Researcher: The target is large ribosomal subunit protein bL17 from Acinetobacter baylyi: MRHRNSGVKLGRTSSHRKAMFQNLANSLFEHELIKTTVPKAKELRRVAEPLITLAKNDTVANRRLAFARTRSAATVGKLFTVLGPRYKERNGGYLRVLKAGFRAGDAAPMAYVELVDREVNTSAE

The starting antibody Fv, numbered sequentially along each chain, is: VH: QVQLVQSGAEVKKPGSSVKVSCKASGGNFNIDQISWVRQAPGQGLEYLGYIIPVVGKINYNEKFKGRVTITADKSTSTAYMELSSLRSEDTAVYYCARKDVYIDDGDDEDAVWGQGTMVTVSS VL: DVVMTQSPLSLPVTLGQPASISCRSSQSLLDVNGNNSLNWFQQRPGQSPRRLIYKGSNRDSGVPDRFSGSGSGTDFTLKISRVEAEDVGVYYCMQDYNLRWTFGQGTKLEIK

Computed backbone of the complex, before any changes:
């Protein structure tokens, strides 16, 4: 078969799950509001909130840790220049997980994940 | 302490519009679902729609789609419901109600209702 | 849209006797987490509605324990073990399964 570990060991299920949550975290930090399933939203909190805590103290070591976890220079830049300062005085609870109903088809419970105190446009323009 | 205060009673002519306000105090307006419900004299409760301000989600009862507009102003913690092309059948008490949408596996907060706004449509 | 059907629509009860109100939904209100999106409201004369029961069977804070909710899926019941004079009013079931609300027609409870 054309793909499937032919001669090379691939990562385990935990490596695939890690890559998915890296992408979710990067999307959350970029957009500050995303929609996903409730189980993913709850786990994303566990991945994303420590990154914000890390970003409160801008050091070379902490930037390297954040890059290792996100694999995104853009995300590290935003974490340390925008999000860390925004939440400096907040002790945890940087994300909210909100009801978003159920997905058509499989009725999967959906959630919005948003950064608290994010800039929300209050005008049409 | 969470409260909802609605605008005062209105008398309107057929064909006009009414806009009812619902000002929240206490709690966190942004994470509320603000729902609108009406009750014609001697009748049951009828859902009109909702807004969730934090995500900008709006939903309308299909019966009223095209006539109802629901908005929110986060800076004043106020939700609005506007009903257009009024008819005598739209004479009712209009309520707003809040229920937060925070995902919590524990107890829900109590639902909080506004005091109601009587809208009378007559010629 | 989900349709909610209550019975009876009128319920005269003698003080101190039990009362029971049925509510049926046109679709299941049971979610994948085992919660029913079914609420019971009381509206006393001249007042705004007050929630009594949420998630099918959970009593709100300050609601007397003579009120109980039961049922699952499509069939739900509100029971009052002993009706008191203050219980006069209209009772509504309400579903909020997908954040949208649908009310039953209401059950008017009166003291004989």
């Amino acid at each position: 078969m054309r793909h499937r570990n032919s001669g090379v060991k691939l990562g385990r299920t935990s490596s695939h799950r890690k890559a998915m949550f890296q992408n979710l975290a990067n999307s959350l930090f970029e957009h500050e509001l995303i929609k996903t399933t409730v189980p993913k939203a709850k786990e994303l909190r566990r991945v994303a909130e420590p990154l914000i805590t890390l970003a409160k103290n801008d050091t070379v070591a902490n930037r390297r840790l954040a890059f290792a976890r996100t694999r995104s220079a853009a995300t590290v830049g935003k974490l340390f220049t925008v999000l860390g300062p925004r939440y400096k005085e907040r002790n945890g609870g940087y994300l909210r997980v909100l009801k978003a109903g159920f997905r058509a088809g499989d009725a999967a419970p959906m959630a919005y994940v948003e950064l608290v105190d994010r800039e929300v446009n209050t005008s049409a323009e | 302490q969470v409260q909802l205060v609605q605008s005062g009673a209105e008398v309107k002519k057929p064909g006009s519009s009414v806009k009812v306000s619902c000002k929240a105090s206490g709690g966190n307006f942004n994470i509320d679902q603000i729902s609108w419900v009406r009750q014609a004299p001697g009748q049951g409760l009828e859902y009109l729609g909702y807004i969730i301000p934090v995500v900008g989600k709006i939903n309308y009862n299909e019966k009223f789609k095209g006539r109802v507009t629901i908005t929110a102003d986060k800076s004043t913690s106020t939700a609005y419901m506007e009903l257009s092309s009024l008819r005598s059948e739209d004479t009712a008490v209009y309520y707003c109600a809040r229920k937060d949408v925070y995902i919590d596996d524990g107890d829900d907060e109590d639902a909080v209702w506004g005091q109601g706004t009587m809208v009378t449509v007559s010629s | 849209d989900v349709v909610m059907t209550q019975s009876p629509l009128s319920l005269p009860v003698t003080l101190g006797q039990p009362a029971s109100i049925s509510c049926r939904s046109s679709q299941s209100l049971l979610d994948v987490n085992g919660n029913n999106s079914l609420n019971w409201f009381q509206q006393r004369p001249g007042q705004s509605p007050r929630r009594l029961i949420y998630k099918g069977s959970n009593r709100d804070s300050g609601v007397p324990d003579r009120f109980s909710g039961s049922g699952s899926g499509t069939d739900f019941t509100l029971k009052i073990s002993r009706v008191e004079a203050e219980d006069v009013g209209v009772y509504y079931c309400m579903q909020d399964y997908n954040l949208r609300w649908t009310f039953g027609q209401g059950t008017k409870l009166e003291i004989k």

Modeller: All structures and binding outcomes here are computed predictions, with no assay behind them.

Researcher: What would you anticipate for binding from heavy D104->F?

Modeller: Essentially no predicted change, so the starting sequence remains the working design. The CDR-H3 aspartate has no steady partner, while phenylalanine lies against target V38, K42, R45 and V97. However, the pose shifts and CDR-H1 and CDR-H2 lose some contacts, which may offset that gain.

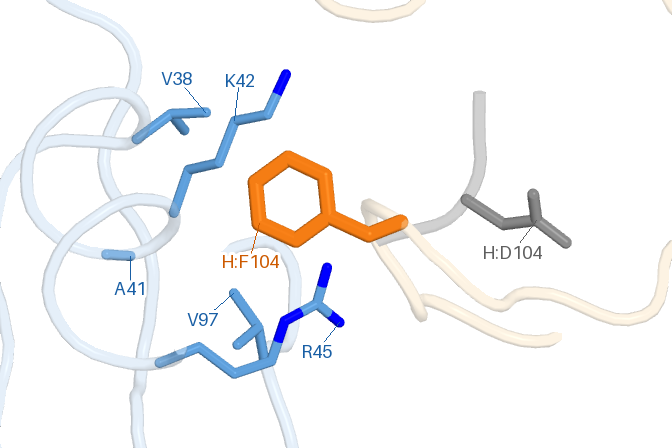
Heavy D104->F, with the old side chain gray, the new one orange, and target residues including V38, K42, R45 and V97 blue. Here and below, any dashes link polar atoms that lie close in one sampled model; the description keeps to bonds found in a majority of the models.

Researcher: Would heavy V101->Q, heavy Y102->T and light N98->D strengthen binding?

Modeller: No, predicted binding stays about the same, and they are dropped. Heavy Q101 keeps the backbone hydrogen bond to target K99 but leaves target L98, while heavy T102 still meets target R96 and L98. Light D98 rests against target F102 instead of hydrogen bonding to its backbone.

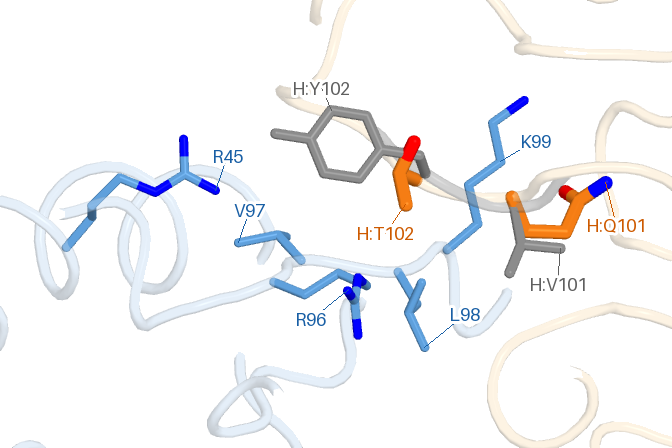
Heavy V101->Q and Y102->T beside target R96, L98 and K99.

Researcher: Is binding diminished with heavy I31->M, V54->A and I103->W?

Modeller: Yes, greatly in the prediction, and the candidate is discarded. In the working design, heavy I31 touches target R96 and L98, the heavy V54 backbone bonds to target R118, and heavy I103 sits along target V97 to K99. Tryptophan may be too bulky there, but no reliable pose emerges to show it.

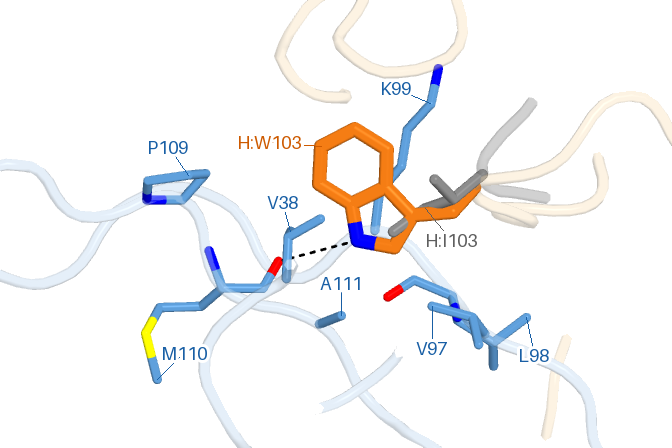
Heavy I103->W near target V38, V97, L98 and K99.

Researcher: What do you expect from heavy I103->F with light Y97->V and N98->V?

Modeller: A large predicted decline, so the working design stands. The replaced CDR-L3 residues both engage target F102, and the variant cannot be placed with confidence. Crowding at heavy 103 and a poorer hold on target F102 are both plausible.

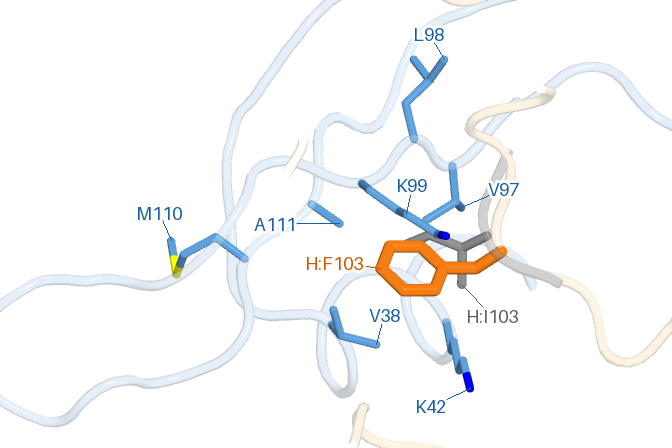
Heavy I103->F near target V38, V97, K99 and A111.

Researcher: With heavy N30->D, heavy Y102->R and light D31->Y, would binding get stronger?

Modeller: Yes, it is predicted to get much stronger, and this becomes the working design. In CDR-L1, light Y31 reaches target K99 as well as F102; its ring may suit the lysine's hydrocarbon stem and the aromatic neighbour. Heavy R102 keeps target L98 but gives up R96, and heavy 30 still has no steady partner. No substitution can be credited alone.

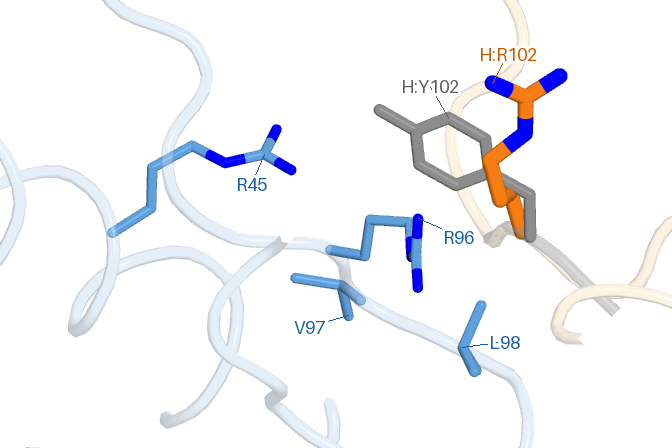
Heavy Y102->R beside target R45, R96, V97 and L98.

Researcher: Do heavy V101->M, light Y31->E and light Y97->F diminish binding?

Modeller: Yes, modelled binding falls, and none is kept. Light E31 only grazes target F102, where tyrosine covers it and K99. Heavy M101 retains its backbone bond but leans on target K99 instead of L98, and light F97 still meets target F102. Lost nonpolar contact is a likely cost.

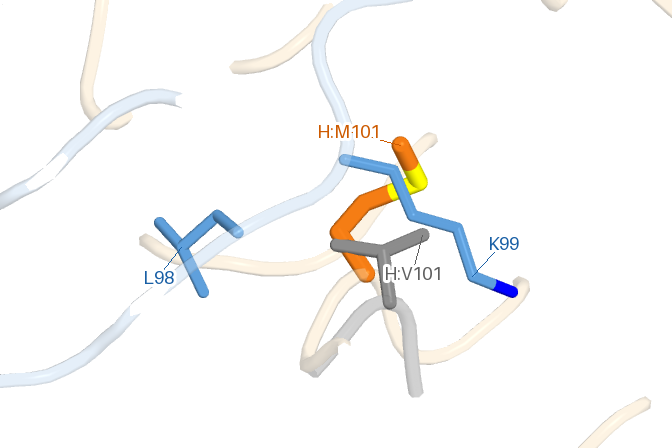
Heavy V101->M beside target L98 and K99.

Researcher: What outcome would you anticipate for heavy V55->F, R102->Y and I103->L?

Modeller: A decline in predicted binding, so they are set aside. Heavy F55 and L103 keep their predecessors' partners, and heavy Y102 regains target R96. Elsewhere, heavy I31 loses target R96 and heavy V54 its bond to target R118, but new polar contacts form too, so the cause is unclear.

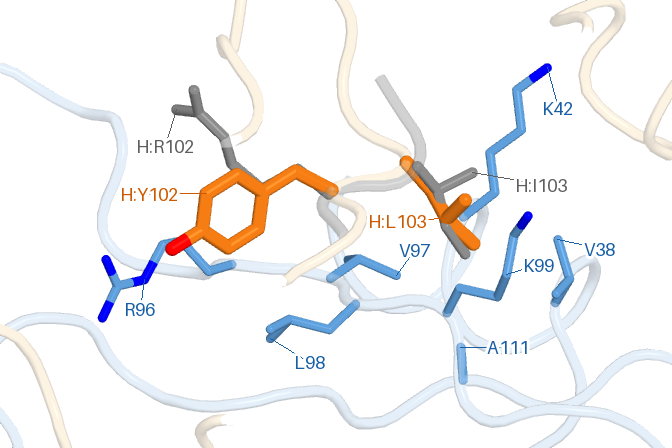
Heavy I103->L and R102->Y with target V38 and R96 to K99.

Researcher: Would heavy V54->K with light Y31->V and V32->H tighten binding?

Modeller: No, it is expected to weaken sharply, with no dependable pose, and the working design stays. Lysine may be repelled by nearby target R118. The candidate also removes the light Y31 ring and puts a polar residue where light V32 touches target V38 and P109.

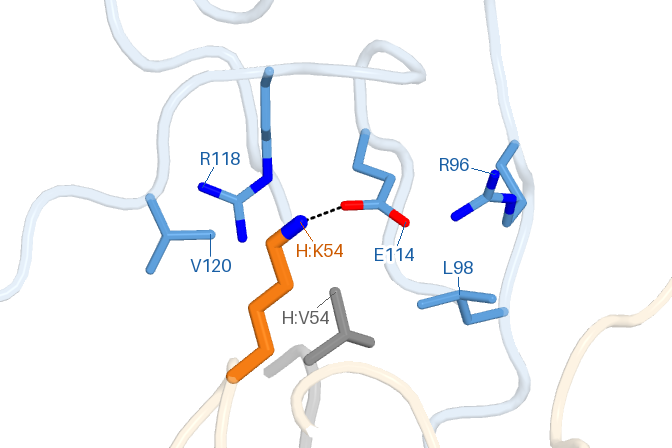
Heavy V54->K near target R96, E114 and R118.

Researcher: Is binding reduced by heavy V55->I, V101->I and D104->F?

Modeller: No, it is predicted to be enhanced, and all three carry forward. The slightly larger isoleucines keep the same partners: target L33 and Y112 for heavy 55, and target L98 and the K99 backbone for heavy 101. Heavy 104 trades a salt bridge, which it has by now with target R45, for packing on target K42, R45 and V97. Since D104->F alone is neutral in the starting design, the gain may depend on the isoleucines or on context.

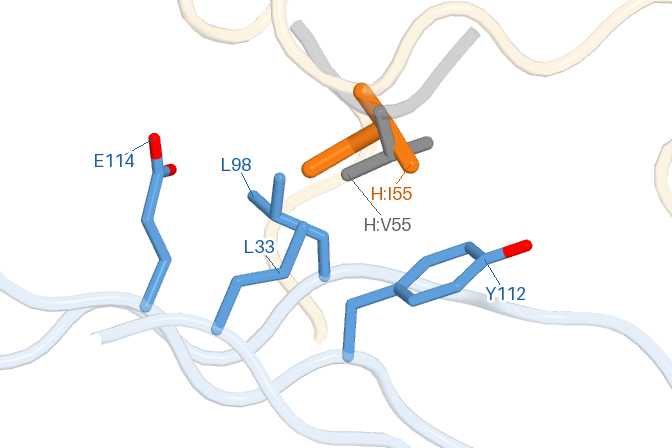
Heavy V55->I beside target L33, L98, Y112 and E114.

Researcher: What should heavy I31->Y with light Y31->L and Y97->M do?

Modeller: They bring a steep predicted decline and are dropped. Heavy Y31 still meets target R96, light L31 loses target K99, and light M97 adds a backbone bond to target F102. The pose moves, breaking the heavy I103 bond to target V97 and pulling light V32 off target V38 and P109, which probably outweighs the gains.

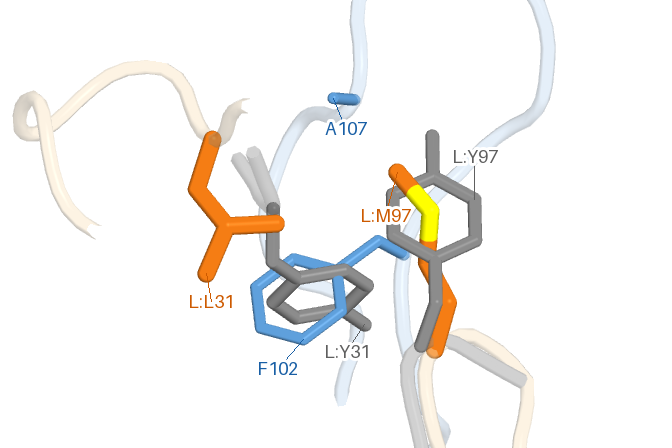
Light Y31->L and Y97->M near target F102 and A107, with the old binder laid onto the new pose.

Researcher: If the binder carries heavy I55->V, heavy I101->F and light L99->V, is binding stronger?

Modeller: No, computed binding is far weaker, so nothing changes. Phenylalanine may not fit against target L98, and the valines shorten side chains that reach target L33 and Y112 from the heavy chain and target K99 and A100 from the light. Without a trustworthy pose, these remain guesses.

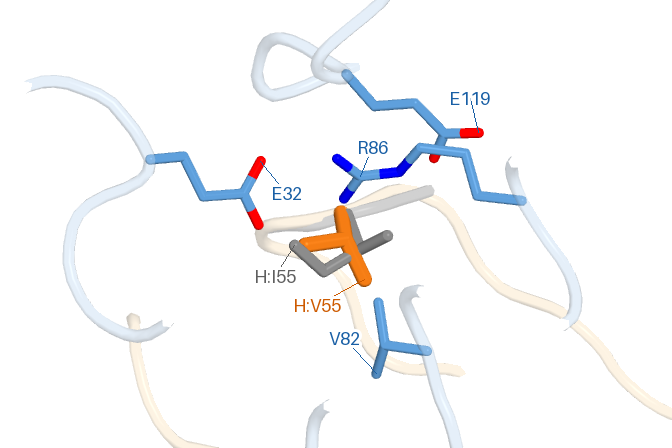
Heavy I55->V with target E32, V82, R86 and E119, the old binder overlaid on the new pose.

Researcher: Does heavy I55->Q alone diminish binding?

Modeller: Yes, slightly in the prediction, so isoleucine stays. Glutamine hydrogen bonds to the target K99 backbone and touches target A100 and Y112, but leaves target L33. That hydrophobic spot seems to suit a nonpolar CDR-H2 residue a little better.

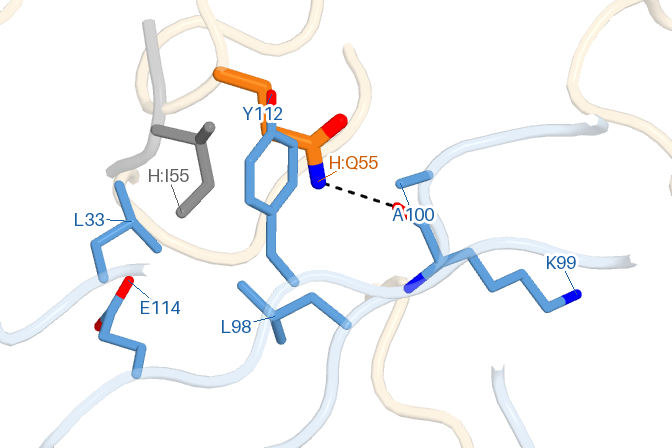
Heavy I55->Q among target L33, K99, A100 and Y112.

Researcher: What would you anticipate from heavy I101->V, R102->Y and F104->D?

Modeller: A large drop in predicted binding, with no settled pose, and they are not adopted. The ring against target K42, R45 and V97 goes, and both residues over target L98 change. All three restore starting residues, so the severity is hard to explain and suggests that positions depend on one another.

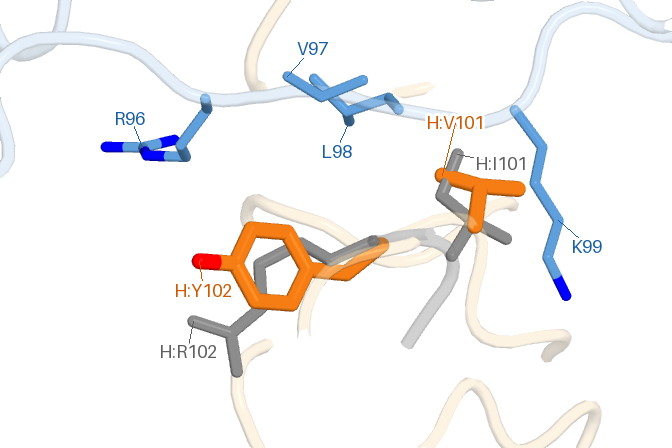
Heavy I101->V and R102->Y along target R96 to K99.

Researcher: Would heavy D30->N make binding stronger?

Modeller: No, modelled binding is about the same, and aspartate remains. This CDR-H1 residue merely brushes target R96, and asparagine finds no lasting partner. Its charge therefore seems unlikely to explain the earlier gain.

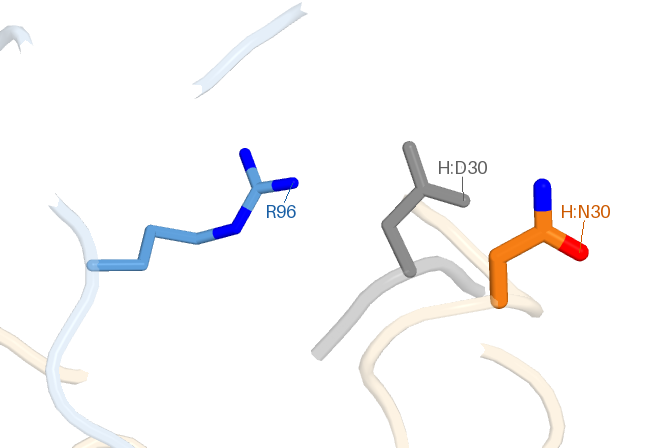
Heavy D30->N near target R96.

Researcher: Is binding diminished in the heavy F104->E variant?

Modeller: Yes, it is predicted to be, so phenylalanine stays. Glutamate forms a salt bridge with target R45 and touches target K42, but loses target V97. Despite the basic neighbours, covering this patch with a ring appears more useful here than pairing charges.

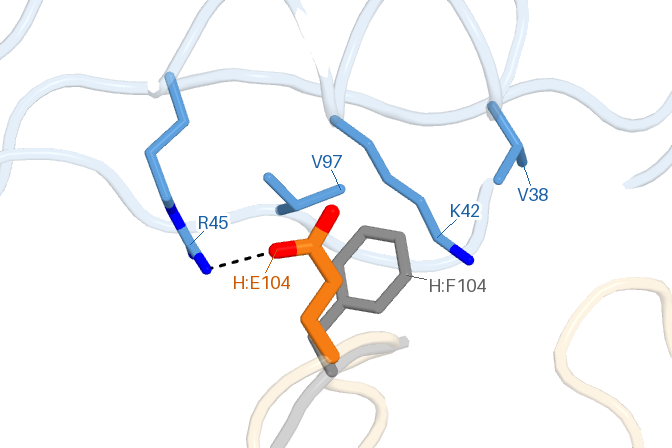
Heavy F104->E with target V38, K42, R45 and V97.

Researcher: What do you expect from heavy I31->S?

Modeller: A slight predicted improvement, and it joins the working design. Isoleucine presses on target R96, whereas serine only skims target R96 and L98. The smaller residue may make room for its neighbours: the heavy D30 backbone now bonds to target R96, and heavy R102 packs against that same arginine.

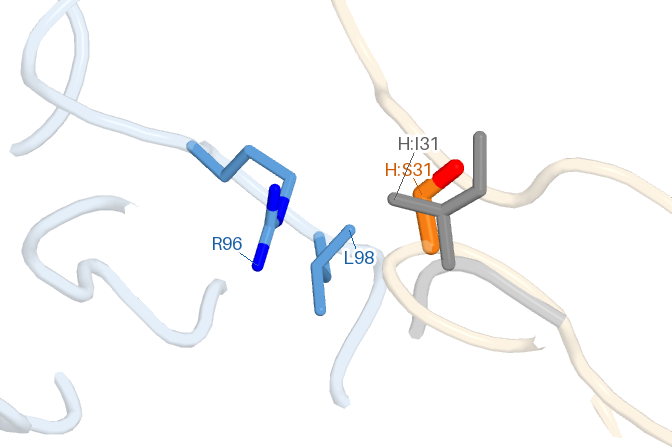
Heavy I31->S beside target R96 and L98.

Researcher: Would heavy I101->V, heavy F104->E and light Y97->F strengthen binding?

Modeller: No, predicted binding weakens greatly, and the candidate is dropped. Heavy V101 and light F97 keep their contacts, but heavy E104 hardly reaches target K42, where the ring covers target V38, K42, R45 and V97. The pose also shifts. Losing the ring probably contributes, as F104->E is unfavorable alone.

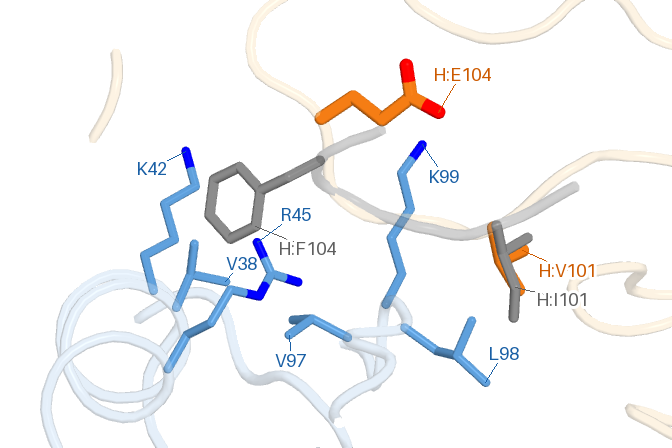
Heavy I101->V and F104->E with target V38, K42, R45 and V97 to K99.

Researcher: Which design is best overall?

Modeller: The one with heavy N30->D, I31->S, V55->I, V101->I, Y102->R and D104->F, plus light D31->Y. It has a confidently modelled interface and is predicted to bind far better than the start: VH: QVQLVQSGAEVKKPGSSVKVSCKASGGNFDSDQISWVRQAPGQGLEYLGYIIPVIGKINYNEKFKGRVTITADKSTSTAYMELSSLRSEDTAVYYCARKDIRIFDGDDEDAVWGQGTMVTVSS VL: DVVMTQSPLSLPVTLGQPASISCRSSQSLLYVNGNNSLNWFQQRPGQSPRRLIYKGSNRDSGVPDRFSGSGSGTDFTLKISRVEAEDVGVYYCMQDYNLRWTFGQGTKLEIK

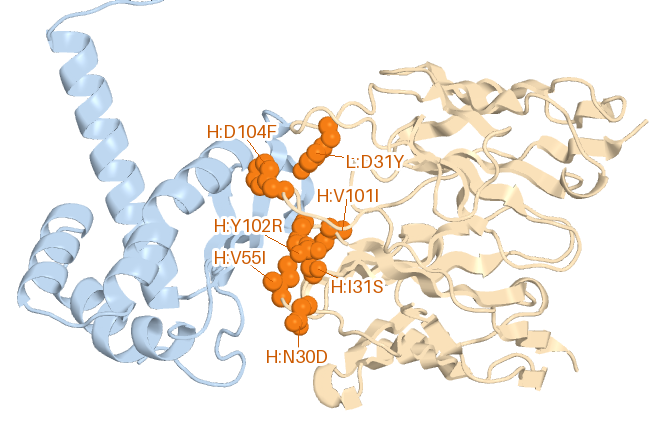
The whole final complex, with the target pale blue, the binder pale orange and side chains that differ from the start as orange spheres.

Researcher: What does this target want from a binder?

Modeller: The predictions favor a CDR-H3 that pairs with the target strand, with isoleucines at heavy 101 and 103 making backbone bonds to target K99 and V97. Alongside, heavy R102 lies over target R96 and L98, a ring at heavy 104 covers target V38, K42 and R45, and acidic heavy D105 pairs with target R45. They also modestly favor a small residue at heavy 31 and an aliphatic one at heavy 55, against target L33 and Y112.

On the light chain, the favored design sets tyrosines 31 and 97 against target F102, V32 against target V38 and P109, and L99 against target K99 and A100.

The predictions argue against replacing the heavy 104 ring with an acid merely because its surroundings are basic. Aromatics at heavy 101 or 103, changes at heavy 54 and loss of light Y31 also look risky, though each appears only alongside other substitutions.